Target, a DUF1801 domain-containing protein from Methanococcoides: MEDEKQNIFNGLRFILSSYVPPLSVKIDESRRYDIYGTKPVQIGRTKKKDMFFAFIIIQKYHVGFYFSPIYTHKDRFDDATEELLHLLKGKSCFHIKRFNAAVFEDIRQLMDKGIKIYEEEGWV

Starting nanobody, numbered sequentially along the chain rather than by an antibody scheme: EVQLVESGGGLVQAGGSLRLFCAASGFTVKDYDLAWLRQAPGKRREWVALILSNDLTAYADSVKDRFTISRDNAKNTVSLQMNSLKPEDTAIYFCARPGVSENTLWGQGTQVTVSS

Modelled complex:
Amino acid sequence: MEDEKQNIFNGLRFILSSYVPPLSVKIDESRRYDIYGTKPVQIGRTKKKDMFFAFIIIQKYHVGFYFSPIYTHKDRFDDATEELLHLLKGKSCFHIKRFNAAVFEDIRQLMDKGIKIYEEEGWV
Amino acid sequence: EVQLVESGGGLVQAGGSLRLFCAASGFTVKDYDLAWLRQAPGKRREWVALILSNDLTAYADSVKDRFTISRDNAKNTVSLQMNSLKPEDTAIYFCARPGVSENTLWGQGTQVTVSS
């Protein structure tokens, strides 16, 4: 339902916004919210002005939560619960279909670990 | 001018209760998503409770079943009822309204101290 997706998005957006600062907002729209690190990075031969951290987007059947740290530092997330991993589709996108406090708390914990990783790398 | 002002903090014994209030001015709480967050010394702010404009609520697992967020549209306030308080609930508590374009609106915070 579109109303439930909007509720999911609004809850996630609030959670993500609590990490600004040290993250910075690149896109802030009614159906999409993107946050990035703030410092230059080099990955192999590629230089970037800033490092993508996460975004949320309302999609046809779910809200997508794209979360870079689980892709860039996969080994740091070996302790993820089976319930959280069930939501993970592909390398870095979680498909969230229900407004659910437990899922929101799981995402907050991902955000805490992700921000620590980015601090250790000097990407924020 | 838009503003959030928290009140109701104080010192309370473990197991006790406290009710926090957040008064909004310059906007109508009915029309916005609002939340309570908290920050313990040396820690990042953490999410505590969320109430959406349609009154749907969500809570962090650490406070679920002990804390209740509610909205009073007539008084233009949001409140947080905190029961069964623990020493680890000690923090500065902030009322917040998420920003649509740039910045989350924050109150100044109210201190809650739970002694064992």

The site was a largely helical face of the target, where Phe14, Ile15, Phe99 and Phe104 lay beside the polar Asn7, Asn10, Arg13 and Ser17. The nanobody's CDR2 covered Asn7 and Phe99, and its CDR3 lay along Arg13, Phe14 and Ser17. From its framework, Trp47 rested on Ile15, Phe104 and Arg108, and Arg44 formed a salt bridge with Glu119. All structures and outcomes here were computed, with none checked by experiment.

The first mutant had tyrosine in place of CDR1's Asp33, which hydrogen-bonded to the target's Asn10, and leucine in place of CDR2's Ala58, which sat against the target's Phe99 and Phe104. After these mutations, the binder was predicted to bind far more loosely than the starting design. No reliable binding pose emerged. Either larger side chain might have crowded the interface.

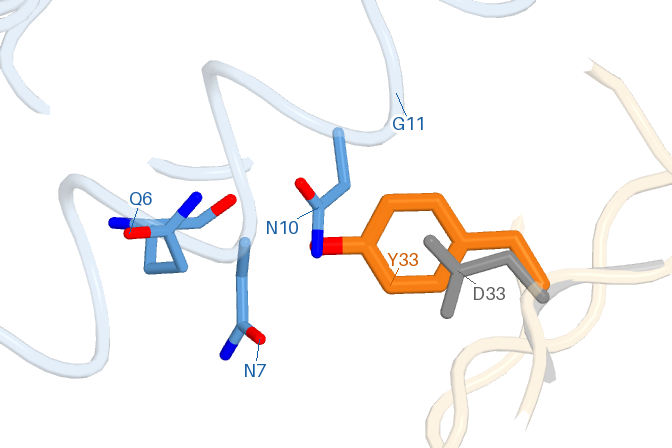
Tyrosine in place of Asp33, laid onto the earlier design's pose near the target's Asn7, Asn10 and Gly11, with the old side chain gray, the new one orange and target residues blue. These views use one predicted model apiece and draw its polar contacts as dashes; the description keeps to bonds found in a majority of the models.

Next came glutamine in place of Pro98, a CDR3 residue resting on the target's Phe14. Of the starting design and this mutant, the better predicted binder was the mutant, by a wide margin, and it became the best design so far. Gln98 kept the Phe14 contact, lay against Arg13, and hydrogen-bonded to Arg13 and the backbone of Asn10. Further along the loop, the binder's Val100 reached the target's Ser30, and its Ser101 bonded to the backbone of Asp28. An amide can donate and accept hydrogen bonds, which probably suited this polar stretch of helix better than proline's ring.

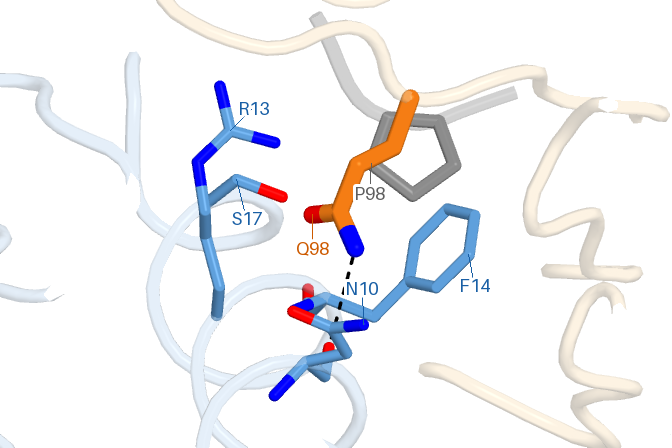
Glutamine in place of Pro98, with the target's Asn10, Arg13, Phe14 and Ser17.

The following mutant put aspartate in place of the binder's Gly99, whose backbone bonded to the target's Arg13, and glutamine in place of Val100, which touched Ser30. Predicted binding worsened, and the pair was dropped. Both contacts survived, but Ser101 lost its bond to the target's Asp28. Added negative charge may have been unwelcome in a loop passing Asp28 and Glu29, though neither mutation was tried alone.

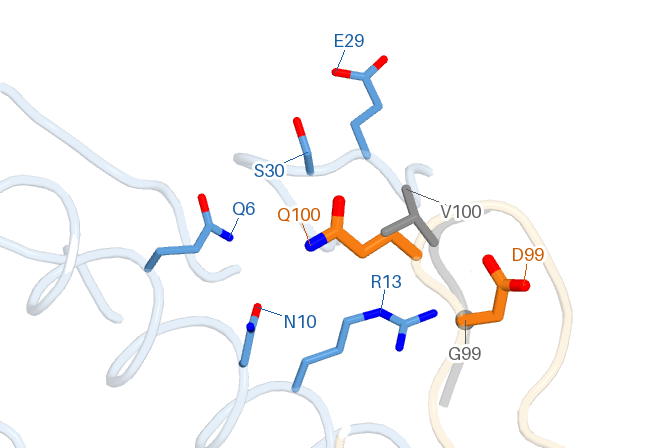
Aspartate in place of Gly99 and glutamine in place of Val100, near the target's Arg13, Glu29 and Ser30.

Asparagine in place of Gln98 shortened the side chain that engaged the target's Asn10, Arg13 and Phe14. According to the structural model, this left binding about the same, so glutamine stayed. Asn98 still touched Phe14 but hydrogen-bonded to Ser17 instead. The shorter amide had apparently found a workable alternative partner.

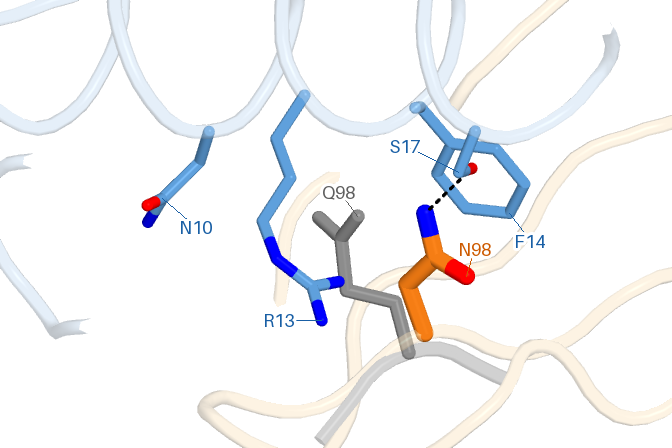
Asparagine in place of Gln98, with the target's Asn10, Arg13, Phe14 and Ser17.

Then lysine went in place of CDR2's Leu56, which touched the target's Asn7 and Phe99, and glycine in place of Ser101, which bonded to the backbone of Asp28. With these mutations the binder was expected to bind tighter, and both were carried forward. Lys56 kept only the Phe99 contact, Gly101 bonded to Asp28 through its own backbone, and Val100 gained a contact with the target's Glu29. Glycine's flexibility may have helped the loop settle, but its share could not be separated from lysine's.

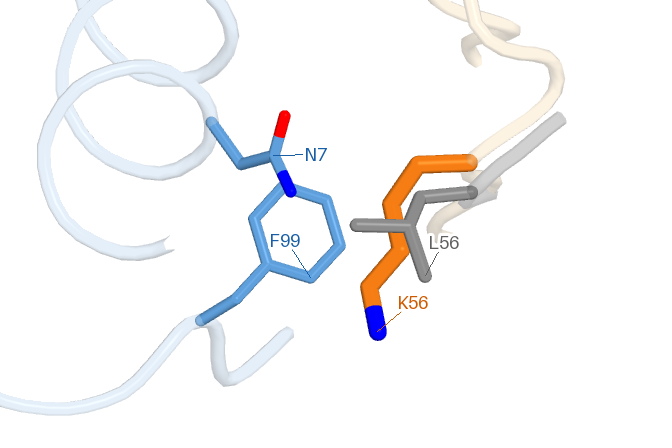
Lysine in place of Leu56, beside the target's Asn7 and Phe99.

Another mutant had isoleucine in place of Leu52, alanine in place of Thr57, valine in place of Ala96 and glutamine in place of Arg97. Leu52 lay against the target's Asn7, Asn10 and Phe99, Thr57 grazed Phe99, and the other two grazed Phe14. Between this mutant and the best design so far, the prediction strongly favored the existing design. Ile52 no longer reached Asn10, and Gln97 made no lasting contact. Gln98 lost a bond it had acquired to the backbone of Phe14, and Gly101 let go of Asp28. A shift in CDR3 may have outweighed a new salt bridge from Lys56 to the target's Glu4.

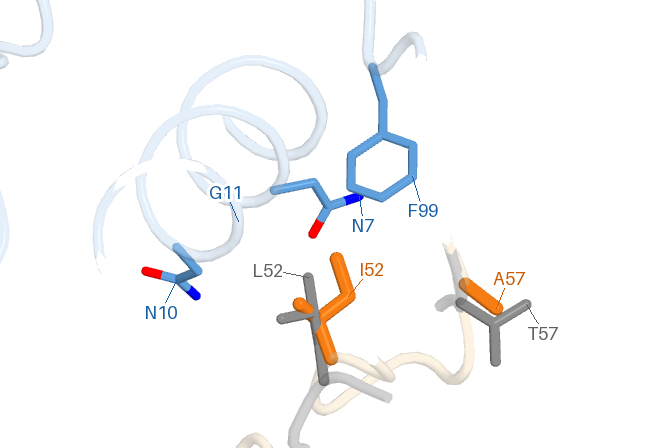
Isoleucine in place of Leu52 and alanine in place of Thr57, near the target's Asn7, Asn10 and Phe99.

The next combined tyrosine in place of Lys56, valine in place of Thr57, methionine in place of Tyr59 and tyrosine in place of Gln98. Lys56 lay on the target's Phe99, Thr57 and Tyr59 brushed its Phe99 and Ala101 respectively, and Gln98 bonded to Asn10, Arg13 and Phe14. Modelled binding worsened sharply. The three CDR2 replacements touched what their predecessors had. Tyr98 lay against the helix without hydrogen-bonding to it, and the loop's backbone bonds from Gly99 and Gly101 disappeared. The ring was a plausible culprit, though it was not tested alone.

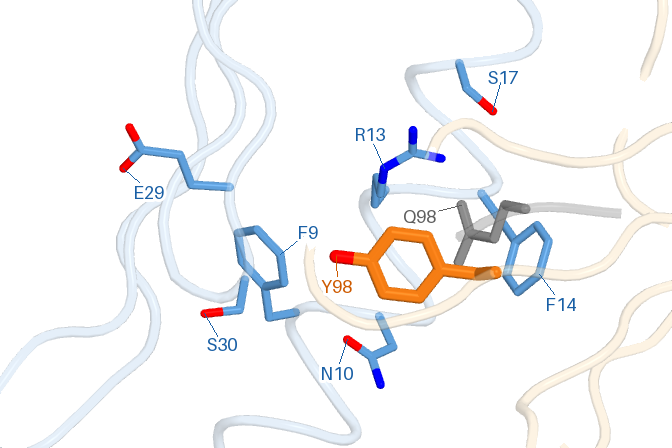
Tyrosine in place of Gln98, with the target's Asn10, Arg13, Phe14 and Ser17.

Leucine in place of CDR3's Thr104 replaced a residue that hydrogen-bonded to the target's Ser17. In the model, this decreased binding, and threonine stayed. Leu104 rested on Phe14 and Ser17, while Leu52 lost touch with Asn10. In this setting, the added nonpolar contact seemingly did not repay the lost hydrogen bond.

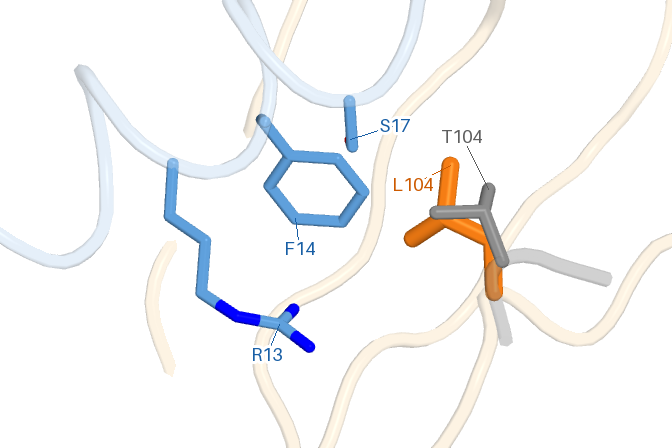
Leucine in place of Thr104, with the target's Arg13, Phe14 and Ser17.

Alanine in place of Gln98 removed the amide that bonded to the target's Asn10, Arg13 and Phe14. Afterwards the binder was predicted to bind much more loosely. Ala98 kept only a contact with Phe14. Since this was a single mutation, and asparagine had been tolerated, it suggested that the position needed hydrogen bonds to the helix as well as contact with Phe14.

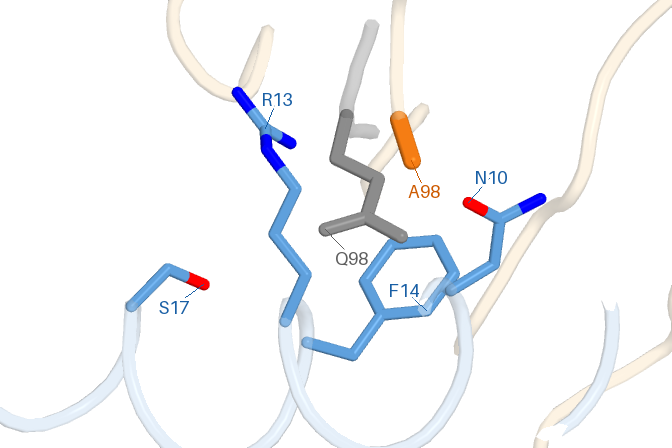
Alanine in place of Gln98, with the target's Asn10, Arg13, Phe14 and Ser17.

A further mutant had serine in place of both Lys30 and Asn103, neither of which made lasting target contact. It also had leucine in place of Lys56, on the target's Phe99, and proline in place of Gln98, on the helix. Of the two designs, the best so far was by far the better predicted binder. Leu56 regained Asn7 and the serines stayed clear of the target, but Pro98 touched only Phe14, and the binder's Glu102 lost a backbone bond to Arg13. Losing the amide again seemed the likeliest cause.

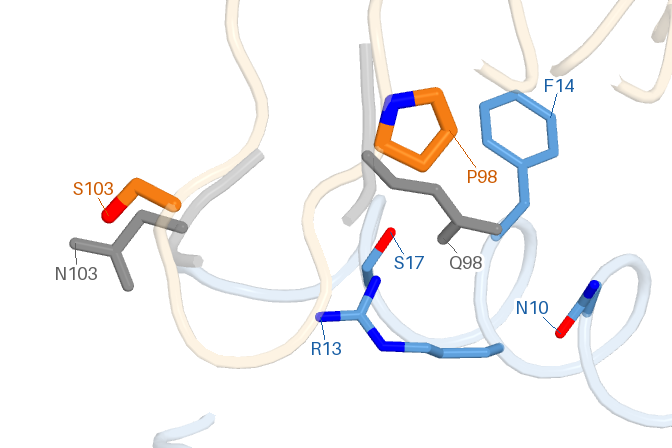
Proline in place of Gln98 and serine in place of Asn103, near the target's Asn10, Arg13, Phe14 and Ser17.

Leucine in place of Lys56 and proline in place of Gln98 were then tried without the serines, changing the same contacts with the target's Phe99 and helix. Computed binding fell steeply, and the model could not place the binder reliably. This mutant differed from the starting design only by Gly101, so that glycine apparently could not sustain the gains by itself.

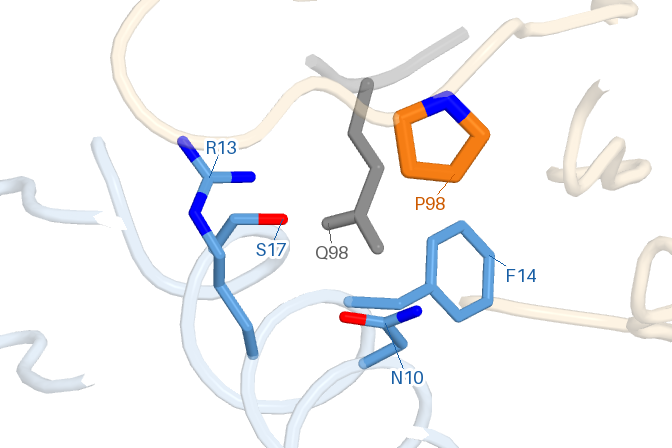
Proline in place of Gln98, with the target's Asn10, Arg13, Phe14 and Ser17.

Next were phenylalanine in place of Tyr59, which brushed the target's Ala101, and glycine in place of the hydrogen-bonding Gln98. The model indicated a large decrease in binding. Phe59 brushed Ala101 as before, while Gly98 made only glancing contact with Phe14. Given the alanine result, the missing side chain probably accounted for most of the loss.

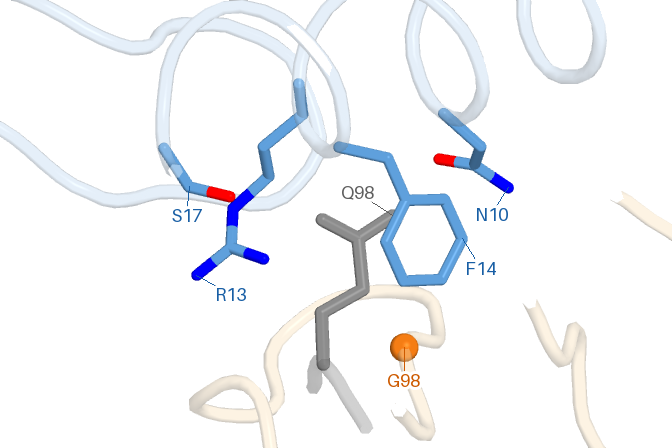
Glycine in place of Gln98, with the target's Asn10, Arg13, Phe14 and Ser17.

Leucine in place of Ala58, against the target's Phe99 and Phe104, was paired with valine in place of the binder's Thr104, which bonded to Ser17. With these mutations, the binder was expected to bind about as before, and neither was kept. Leu58 spread onto the target's Asn100 and Ala101, while Val104 only grazed Arg13 and Ser17, so a gain may have offset a loss. Leucine could evidently fit at 58 here, which cast suspicion on Tyr33 in the first mutant.

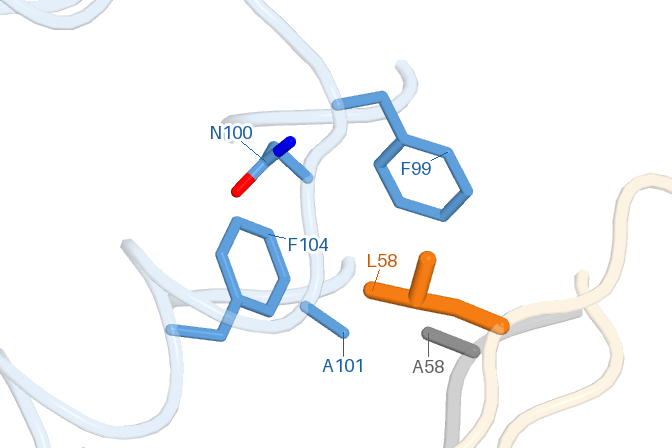
Leucine in place of Ala58, with the target's Phe99, Asn100, Ala101 and Phe104.

Then came threonine in place of Ser53, serine in place of Asn54, alanine in place of Gly99 and leucine in place of Thr104. Ser53 had no lasting contact, while the other three bonded to the target's Asn7, Arg13 and Ser17 respectively. Of this mutant and the best design so far, the better predicted binder was the mutant, and all four mutations were carried forward. Thr53 stayed off the target, and Ser54 and Ala99 preserved their predecessors' bonds. Leu104 now covered Ser18 as well as Phe14 and Ser17, and the binder's Glu102 gained a backbone bond to Asp28. Leucine alone had lowered predicted binding, so its companions may have seated it better or supplied the gain themselves.

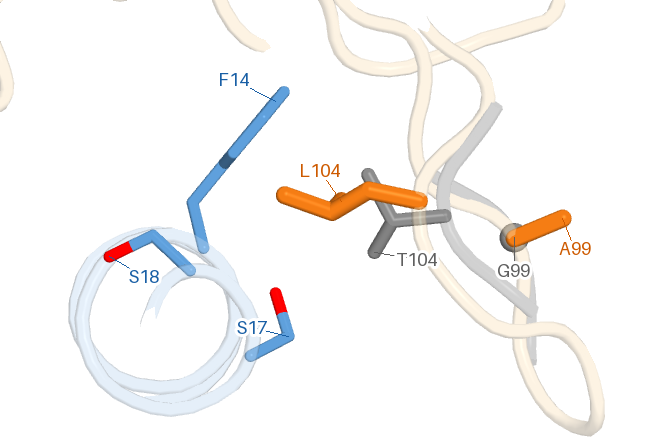
Leucine in place of Thr104 and alanine in place of Gly99, near the target's Phe14, Ser17 and Ser18.

Valine in place of Asp33 and tyrosine in place of Ala96 changed two residues that by now both rested on the target's Phe14. Predicted binding worsened greatly. Tyr96 stayed on Phe14, but Val33 touched Asn10 instead. In CDR2, Leu52, Ser54 and Ala58 lost their contacts with the target's Asn10, Asn7 and Phe99 respectively. Crowding around Phe14 may have nudged the binder out of position.

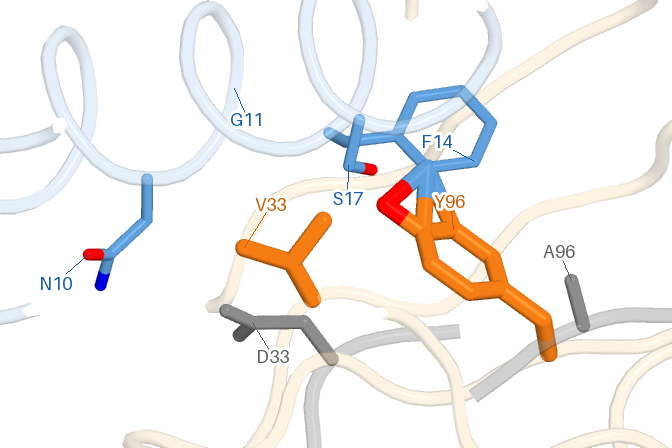
Valine in place of Asp33 and tyrosine in place of Ala96, with the target's Asn10, Gly11, Phe14 and Ser17.

Asparagine in place of CDR3's Arg97 changed a residue that only grazed the target's Phe14. According to the model, this decreased binding, and arginine stayed. Asn97 grazed Phe14 in the same way, so the contacts did not explain the loss.

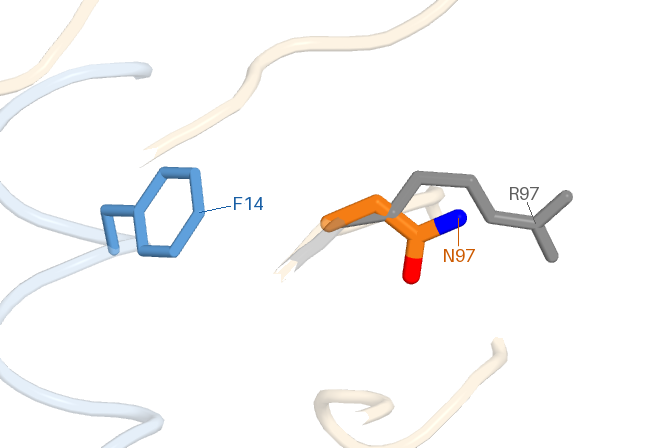
Asparagine in place of Arg97, beside the target's Phe14.

The best design overall carried Thr53, Ser54, Lys56, Gln98, Ala99, Gly101 and Leu104. It had a confidently modelled interface and was predicted to bind far better than the starting design.

Final sequence: EVQLVESGGGLVQAGGSLRLFCAASGFTVKDYDLAWLRQAPGKRREWVALILTSDKTAYADSVKDRFTISRDNAKNTVSLQMNSLKPEDTAIYFCARQAVGENLLWGQGTQVTVSS

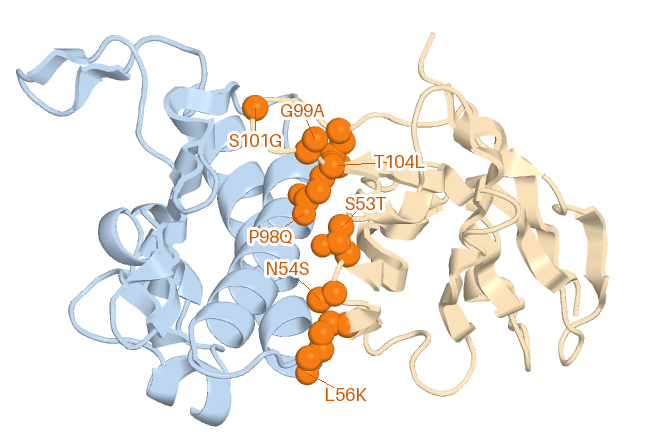
The final complex, with the target pale blue, the binder pale orange and the side chains that differ from the start as orange spheres.

Most clearly, the predictions favored an amide at binder position 98, glutamine or asparagine, lying on the target's Phe14 and hydrogen-bonding to its helix. They favored Ala96 and Asp33 around Phe14, with Arg97 retained. The preferred CDR3 had small residues at 99 and 101, with backbone bonds to the target's Arg13 and Asp28. Leucine at 104 was favored only alongside other mutations.

In CDR2, the favored arrangement had a small polar residue at 54 bonding to the target's Asn7, with Leu52, Lys56 and Ala58 covering its Phe99. The framework's Trp47 and Arg44 anchored the other side, though neither was varied.

The predictions argued against alanine or proline at 98. With less certainty, because these came in combinations, they also argued against glycine or tyrosine there, aspartate at 99, replacing Asp33, and extra bulk at 96.